# Mutations in a minibinder against an ArsR family transcriptional regulator

The surface that the binder covered on this bacterial ArsR family transcriptional regulator was formed by several helices and their adjoining loops. It combined leucines and aromatic side chains with charged lysines and glutamates. The starting binder, a helical protein of 77 residues, met this surface mainly through its fourth helix, with further contacts from its first two.

Target sequence: MIKTILGSEVLEKVLIYFSQREKGYGREIAAFYDINVNQIQKQLKKLEEGAVLVSFLEGRTRVYQFNPSYIFLPELKALVQKAFQFYPSDQVEKLQMNRRRPRQTGKP

Starting binder sequence: MLRRILEAETPEEFKEAVLEFVEELARKYRLPRRIRRALRRAREEPLDPASGFGELIDMVYEVLAELRRRRRRRRRQ

Co-folded model of the target and the binder:
């Protein structure tokens, strides 16, 4: 049974991802969370339109990162990092372990 | 202005701190009805930390986005 996920939950996950990883692209984030890539792309576009993220091409892949010029970036990062402190330890370990570029078995 | 949020030690304290922050800013800056509606809804929903804090984070993001839009309009006048 496919579980429906709220847009606000996807927004949180995207922000947490970038708070723990310096860069990311849509398919990578979608695979990490096992979420439909279109839902991830929607939140990436929203955040770029709001100047929270910036993107650039690395080869053929559009890569996103926090925009250091976003006026409220310190506040947003602090909020997200505080929320992350209440996450279950297994989720914390998964996000922090993947900082070293873990093997991607079955990646298309 | 995030001090109480950063001092939270439990998910419940975090929720209350976020709601107080949003309420204070919504009143001070007369923020749009959509933010006030989100605030009311968040106060009525039980907190489920296993599901994350998405609605709280989205609400703060919308507040910050509105403040950014107002700052940009003021600079262009």

All structures and binding outcomes described here came from prediction, and none was measured. Mutations always refer to the binder, and each round was built on, and compared with, the best design so far.

## Round 1: L6S and E9Q

L6S and E9Q together left predicted affinity about the same. Binder L6 had rested against target A78 and formed a backbone hydrogen bond to target K82. Serine lost the A78 contact but kept the bond, which does not require a particular side chain. Binder position 9, in a loop, only grazed target F86 as either glutamate or glutamine. The starting design was retained.

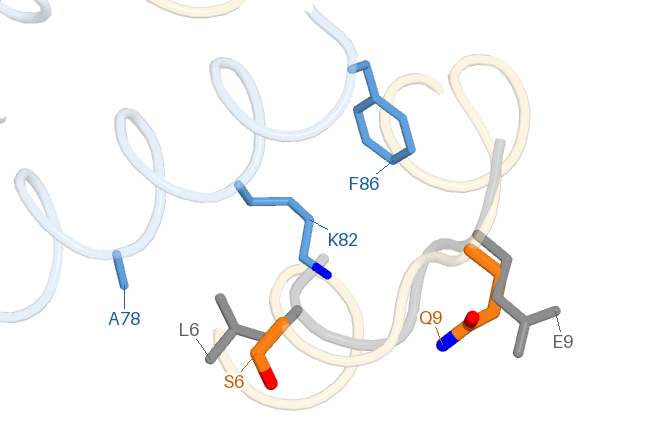
L6S and E9Q are shown near target A78, K82 and F86, with old side chains in gray, new ones in orange and target residues in blue. Each close-up shows one of several predicted models, with close polar atoms joined by dashes; a bond that most other predictions lack is treated as absent in the text.

## Round 2: P11E and V60M

Predicted affinity was lower with P11E and V60M. In the binder's second helix, E11 touched target F86 as proline had, and in the fourth, M60 took over valine's contact with target L79. Binder Y61 even gained a hydrogen bond to the backbone of target K46. These contacts did not explain the decline, and both mutations were dropped.

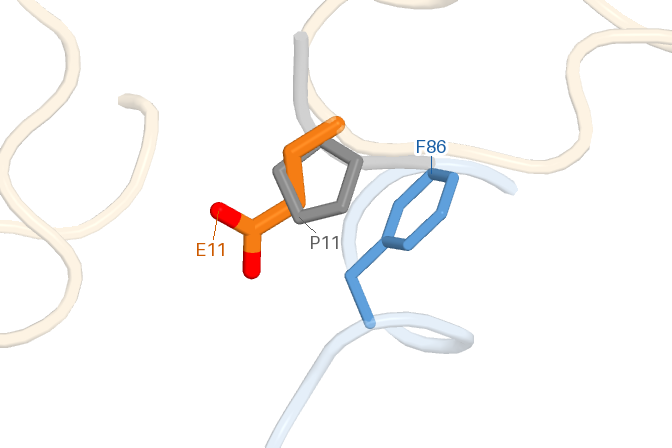
P11E is shown beside target F86.

## Round 3: F14R and Y61S

With F14R and Y61S, predicted affinity was far lower, and the binder could no longer be placed reliably. Binder F14 had lain among target L79, K82, A83 and F86, and binder Y61 against target K46, L47 and V52. Replacing one ring with a charged chain and the other with a small hydroxyl group probably removed much of the nonpolar packing, although the two effects could not be separated. Neither mutation was kept.

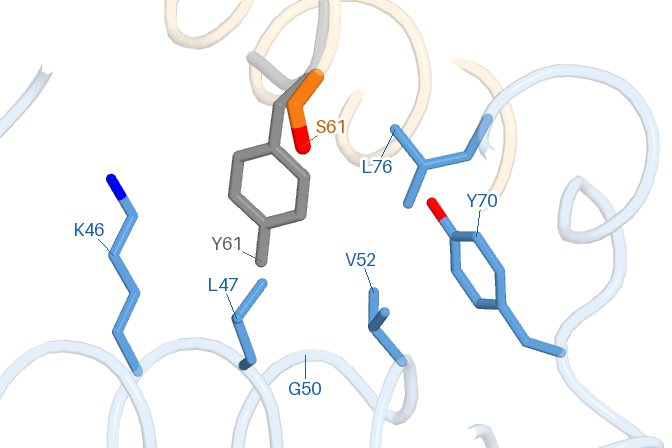
Y61S is shown with the variant overlaid on the earlier design's pose, near target K46, L47, V52 and Y70.

## Round 4: F14L and I57N

F14L and I57N lowered predicted affinity sharply, leaving no dependable model of the complex. Binder F14 and I57 had both contacted target L79, with I57 also lying along target E12. Leucine preserved nonpolar character at position 14 but with less bulk, while asparagine brought a polar amide to position 57. Either could have undermined the packing around target L79, and the pair was discarded.

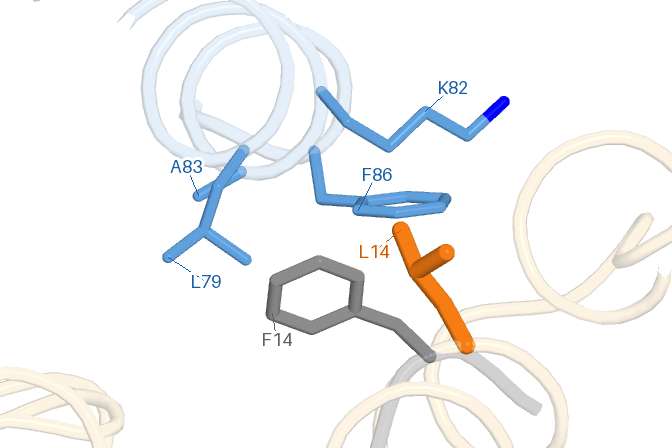
F14L is shown with the variant overlaid on the earlier design's pose, near target L79, K82, A83 and F86.

## Round 5: I5V and R71A

The combination of I5V and R71A made little difference to predicted affinity. In the binder's first helix, I5 had touched target L79 and K82, whereas the shorter valine reached only K82. Alanine at binder position 71 gave up arginine's contact with target I71. Both lost contacts therefore appeared peripheral, and the starting design remained the best so far.

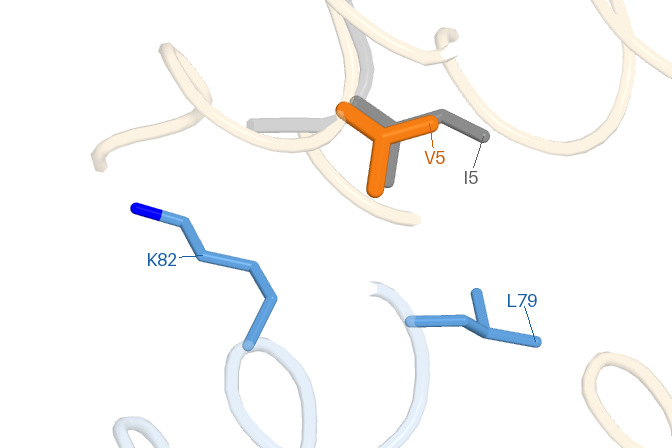
I5V is shown beside target L79 and K82.

## Round 6: L2F and F53N

Predicted affinity was essentially unchanged by L2F and F53N. Binder F2 sat against target E75, as leucine had. At binder position 53, asparagine preserved the backbone hydrogen bond to target E12 and the contact with target A83, but lost the phenyl ring's contacts with target F86 and Y87. The result could have reflected either two neutral changes or opposing effects. The pair was not adopted.

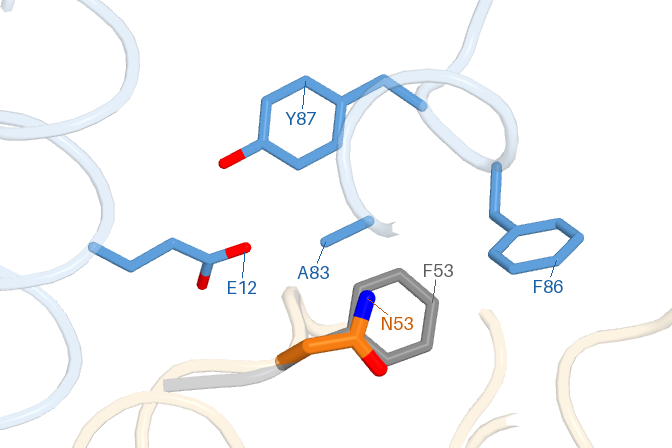
F53N is shown with target E12, A83, F86 and Y87.

## Round 7: I57V and L64I

I57V with L64I gave lower predicted affinity. Binder V57 kept isoleucine's contacts with target E12 and L79 and added target V80, while binder I64 still met target F72. No partner was lost, so the contacts offered no clear cause. Reduced volume at position 57 or altered branching at position 64 might have worsened the fit. Both mutations were set aside.

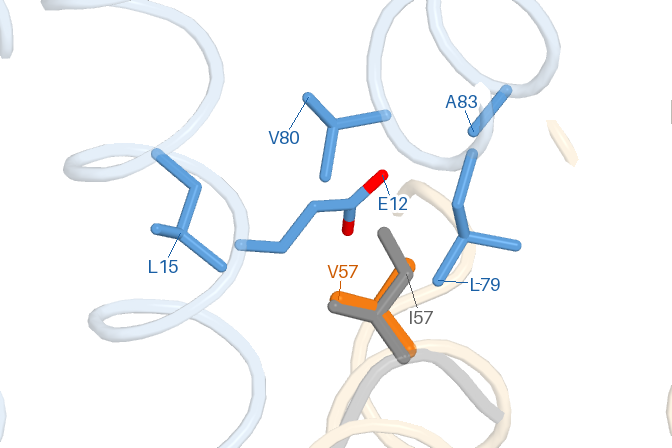
I57V is shown among target E12, L15, L79, V80 and A83.

## Round 8: E55T

E55T had no appreciable effect on predicted affinity. This position in the binder's fourth helix only brushed target S8, before and after the mutation. Its negative charge and longer side chain apparently contributed little, and the starting design stayed in place.

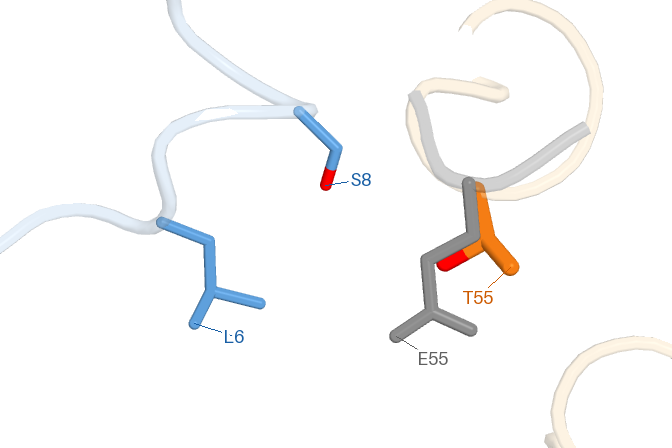
E55T is shown near target L6 and S8.

## Round 9: D58N and R71E

After D58N and R71E, predicted affinity stayed about level. Binder N58 still lay against target S8 and L11, but its neutral amide could not maintain aspartate's salt bridge with target K46. That bridge may have been dispensable because binder E62 also paired with K46. Binder E71 made only glancing contact with target I71, against which arginine had rested. Neither change was carried forward.

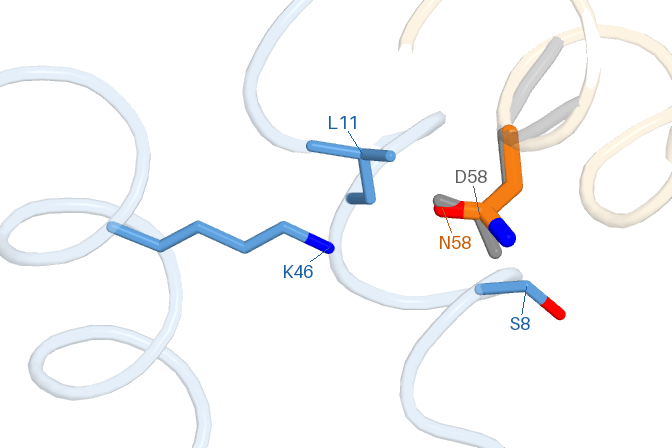
D58N is shown with target S8, L11 and K46.

## Round 10: L2F

L2F alone raised predicted affinity. Both leucine and phenylalanine at this first-helix position contacted target E75, so no new partner accounted for the gain. The broader ring may have covered the nonpolar part of that glutamate more fully. In hindsight, F53N had probably offset this benefit in round 6. The L2F variant became the best design so far.

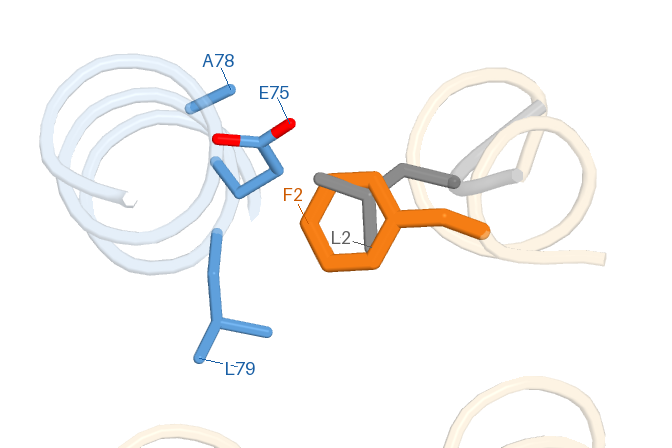
L2F is shown beside target E75, A78 and L79.

## Round 11: L47F and L64F

Predicted affinity was higher with L47F and L64F added. Binder L64 had touched only target F72, whereas F64 also reached target E75 and L76, consistent with a larger side chain filling more of a mostly nonpolar site. Binder position 47, in a loop, had no persistent target contact as either residue. The contacts pointed toward L64F, but neither mutation was tested alone, and an indirect effect of L47F remained possible. Both joined L2F in the best design so far.

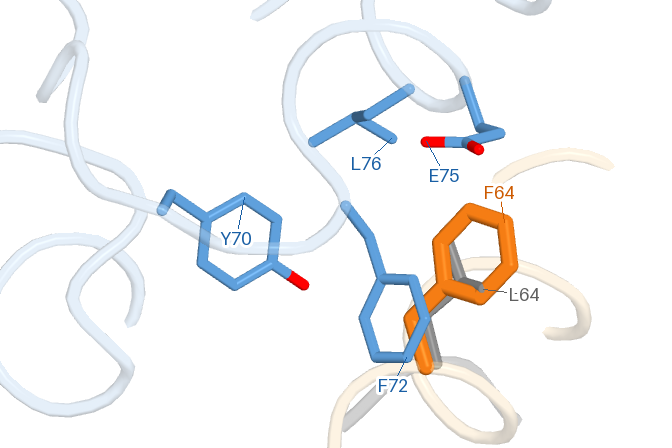
L64F is shown among target Y70, F72, E75 and L76.

## Round 12: R68P

R68P resulted in lower predicted affinity. Binder R68 had extended along target Y70 and I71, and proline lost both, touching target F72 instead. Proline also lacks the backbone amide hydrogen needed for regular helical bonding, so it may have disturbed the binder's fourth helix as well. Arginine was retained.

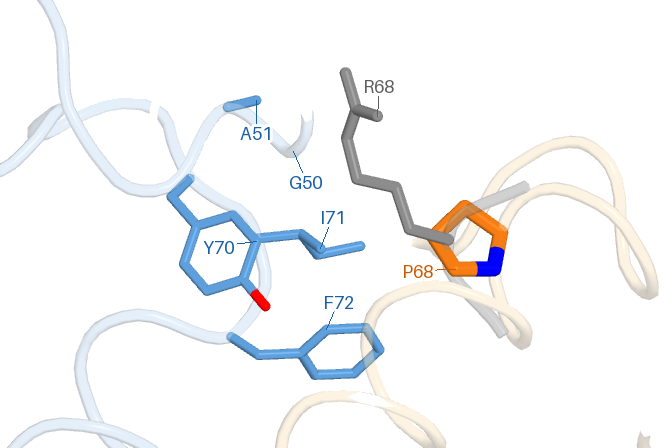
R68P is shown near target Y70, I71 and F72.

## Round 13: P11S and F53A

When P11S and F53A were introduced, predicted affinity fell. Binder S11 still touched target F86. Binder A53 made backbone hydrogen bonds to target E12 and Y87, but lacked the ring that had nestled against target A83, F86 and Y87. Losing that ring was a plausible cause, in line with the cost inferred for F53N, although P11S could also have contributed. Both were rejected.

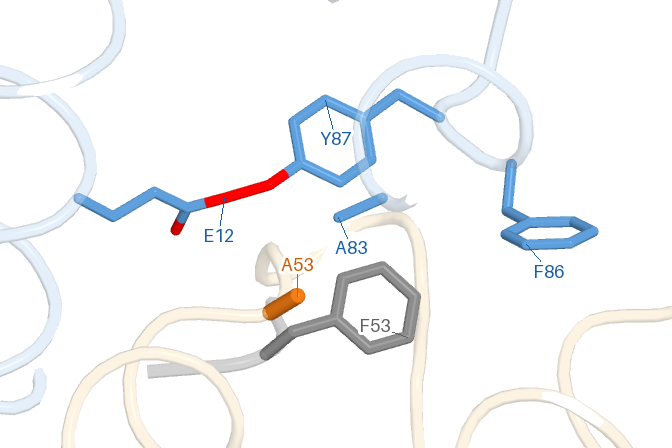
F53A is shown with target E12, A83, F86 and Y87.

## Round 14: I5V

On its own, I5V left predicted affinity much as it was. In this background, binder position 5 only skimmed target L79 and K82 with either side chain, so removing a methyl group probably mattered little. Binder R68 also lost its contact with target I71, without evident cost. The design from round 11 remained the best so far.

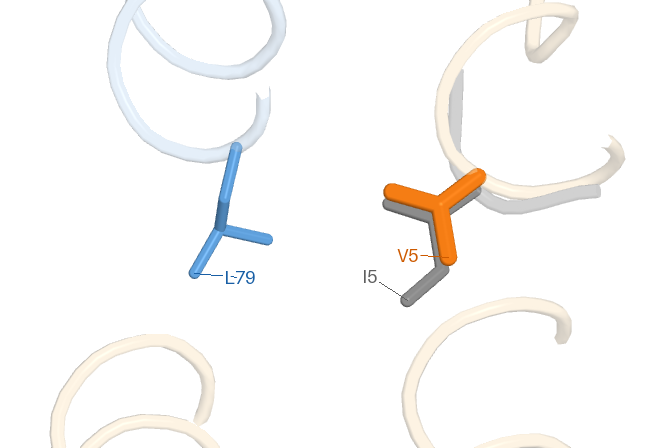
I5V is shown beside target L79.

## Round 15: F14V and R68N

Predicted affinity dropped with F14V and R68N. Binder V14 kept contact with target K82 and F86 but fell short of L79 and A83. Binder N68 exchanged arginine's packing against target Y70 and I71 for faint contacts with those residues and target G50, A51 and F72.

Elsewhere, binder F53 lost target Y87 and binder D58 lost target S8, while binder Y61 gained a hydrogen bond to the backbone of target K46. Shortening both side chains seemed to loosen the interface, though their shares were unresolved. Neither was kept.

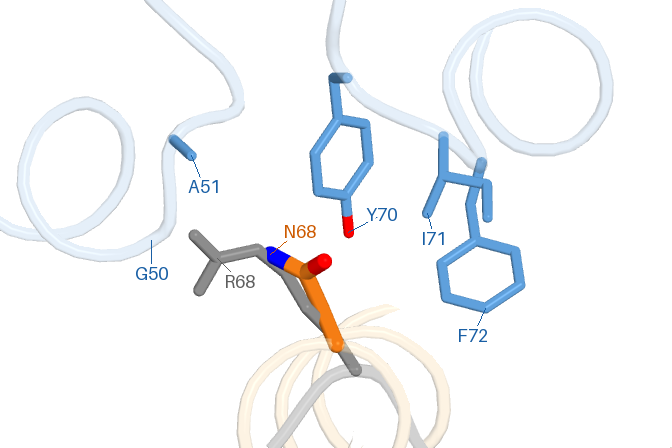
R68N is shown near target G50, A51, Y70, I71 and F72.

## Round 16: F64M

F64M produced no clear change in predicted affinity. Methionine reached target F72, E75 and L76, just as phenylalanine had. This suggested that nonpolar reach mattered more than aromaticity at binder position 64, since leucine and isoleucine had contacted only F72. The best design so far kept its phenylalanine.

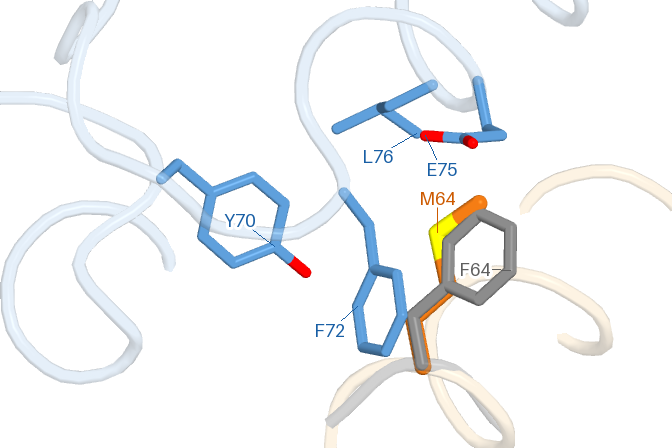
F64M is shown among target Y70, F72, E75 and L76.

## Round 17: L6E and I57R

Predicted affinity was much lower for L6E with I57R, and the binding arrangement became uncertain. Binder L6 had lain against target A78, and binder I57 against target E12 and L79. Because position 6 had accepted serine, crowding or charge burial by arginine at position 57 seemed the likelier cause, despite the nearby negative charge of target E12. A penalty from L6E could not be excluded, and both were discarded.

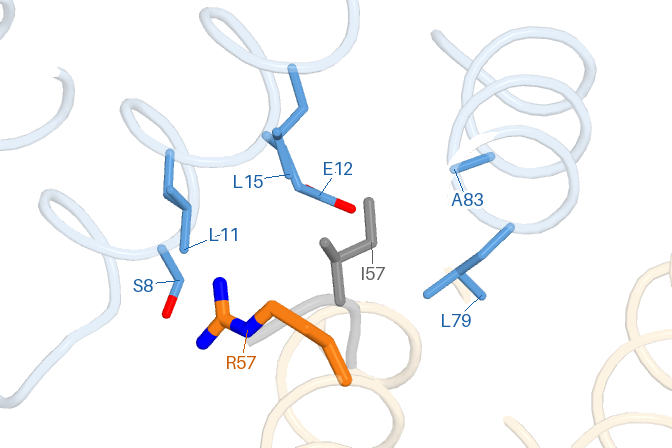
I57R is shown among target S8, L11, E12, L15, L79 and A83.

## Round 18: F53Y and D58E

F53Y and D58E left predicted affinity roughly unchanged. Binder Y53 preserved the backbone hydrogen bond to target E12 and the ring contacts with target A83, F86 and Y87. Binder E58 still touched target S8 and L11 and formed the salt bridge with target K46. Both positions apparently accommodated a slightly larger residue of similar chemistry, but the pair was not adopted.

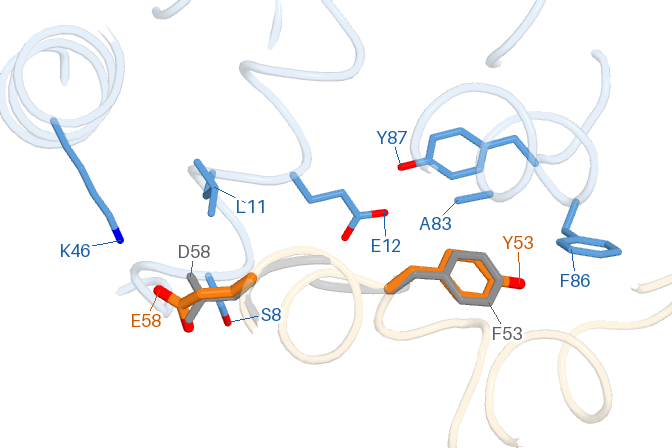
F53Y and D58E are shown with target S8, L11, E12, K46, A83, F86 and Y87.

## Final design

The best design overall was that of round 11, carrying L2F, L47F and L64F. Its predicted affinity was far higher than that of the starting design, and its interface was modelled with confidence. In this model, binder F2 contacted target L79 as well as E75.

Final binder sequence: MFRRILEAETPEEFKEAVLEFVEELARKYRLPRRIRRALRRAREEPFDPASGFGELIDMVYEVFAELRRRRRRRRRQ

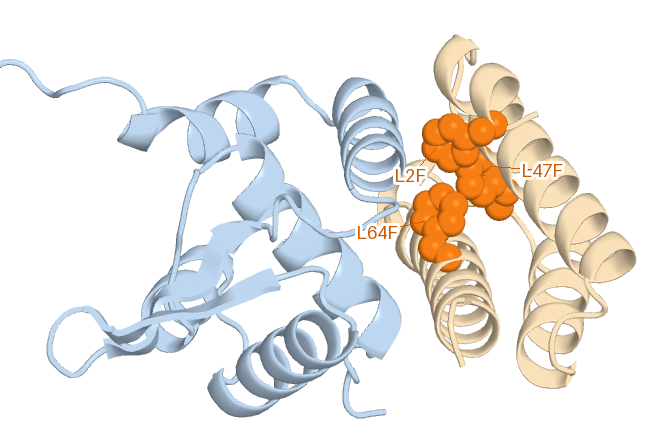
The whole final complex is shown with the target in pale blue, the binder in pale orange and side chains that differ from the start as orange spheres.

## What the predictions favored at this surface

The predictions favored a well-filled nonpolar interface. Its core appeared to be binder F14 and I57 around target L79, with binder Y61 against target K46, L47 and V52. Every variant altering these positions had lower predicted affinity, although each carried two mutations. Binder position 53 suited phenylalanine or tyrosine against target A83, F86 and Y87. Phenylalanine was preferred to leucine at binder position 2, beside target E75, and either phenylalanine or methionine at position 64 spanned target F72, E75 and L76. The contribution of binder F47 remained unresolved.

Backbone hydrogen bonds to target E12 and K82 and salt bridges to target K46 accompanied this packing, though the bridge from binder D58 seemed expendable. Binder positions 5, 6, 9, 55 and 71 tolerated at least some substitutions. The predictions argued against smaller, more polar or charged replacements in the core, against removing the ring at binder position 53, and against proline in place of binder R68, whose long side chain lay along target Y70 and I71. More tentatively, they favored retaining binder P11 and V60, which were changed only alongside other mutations.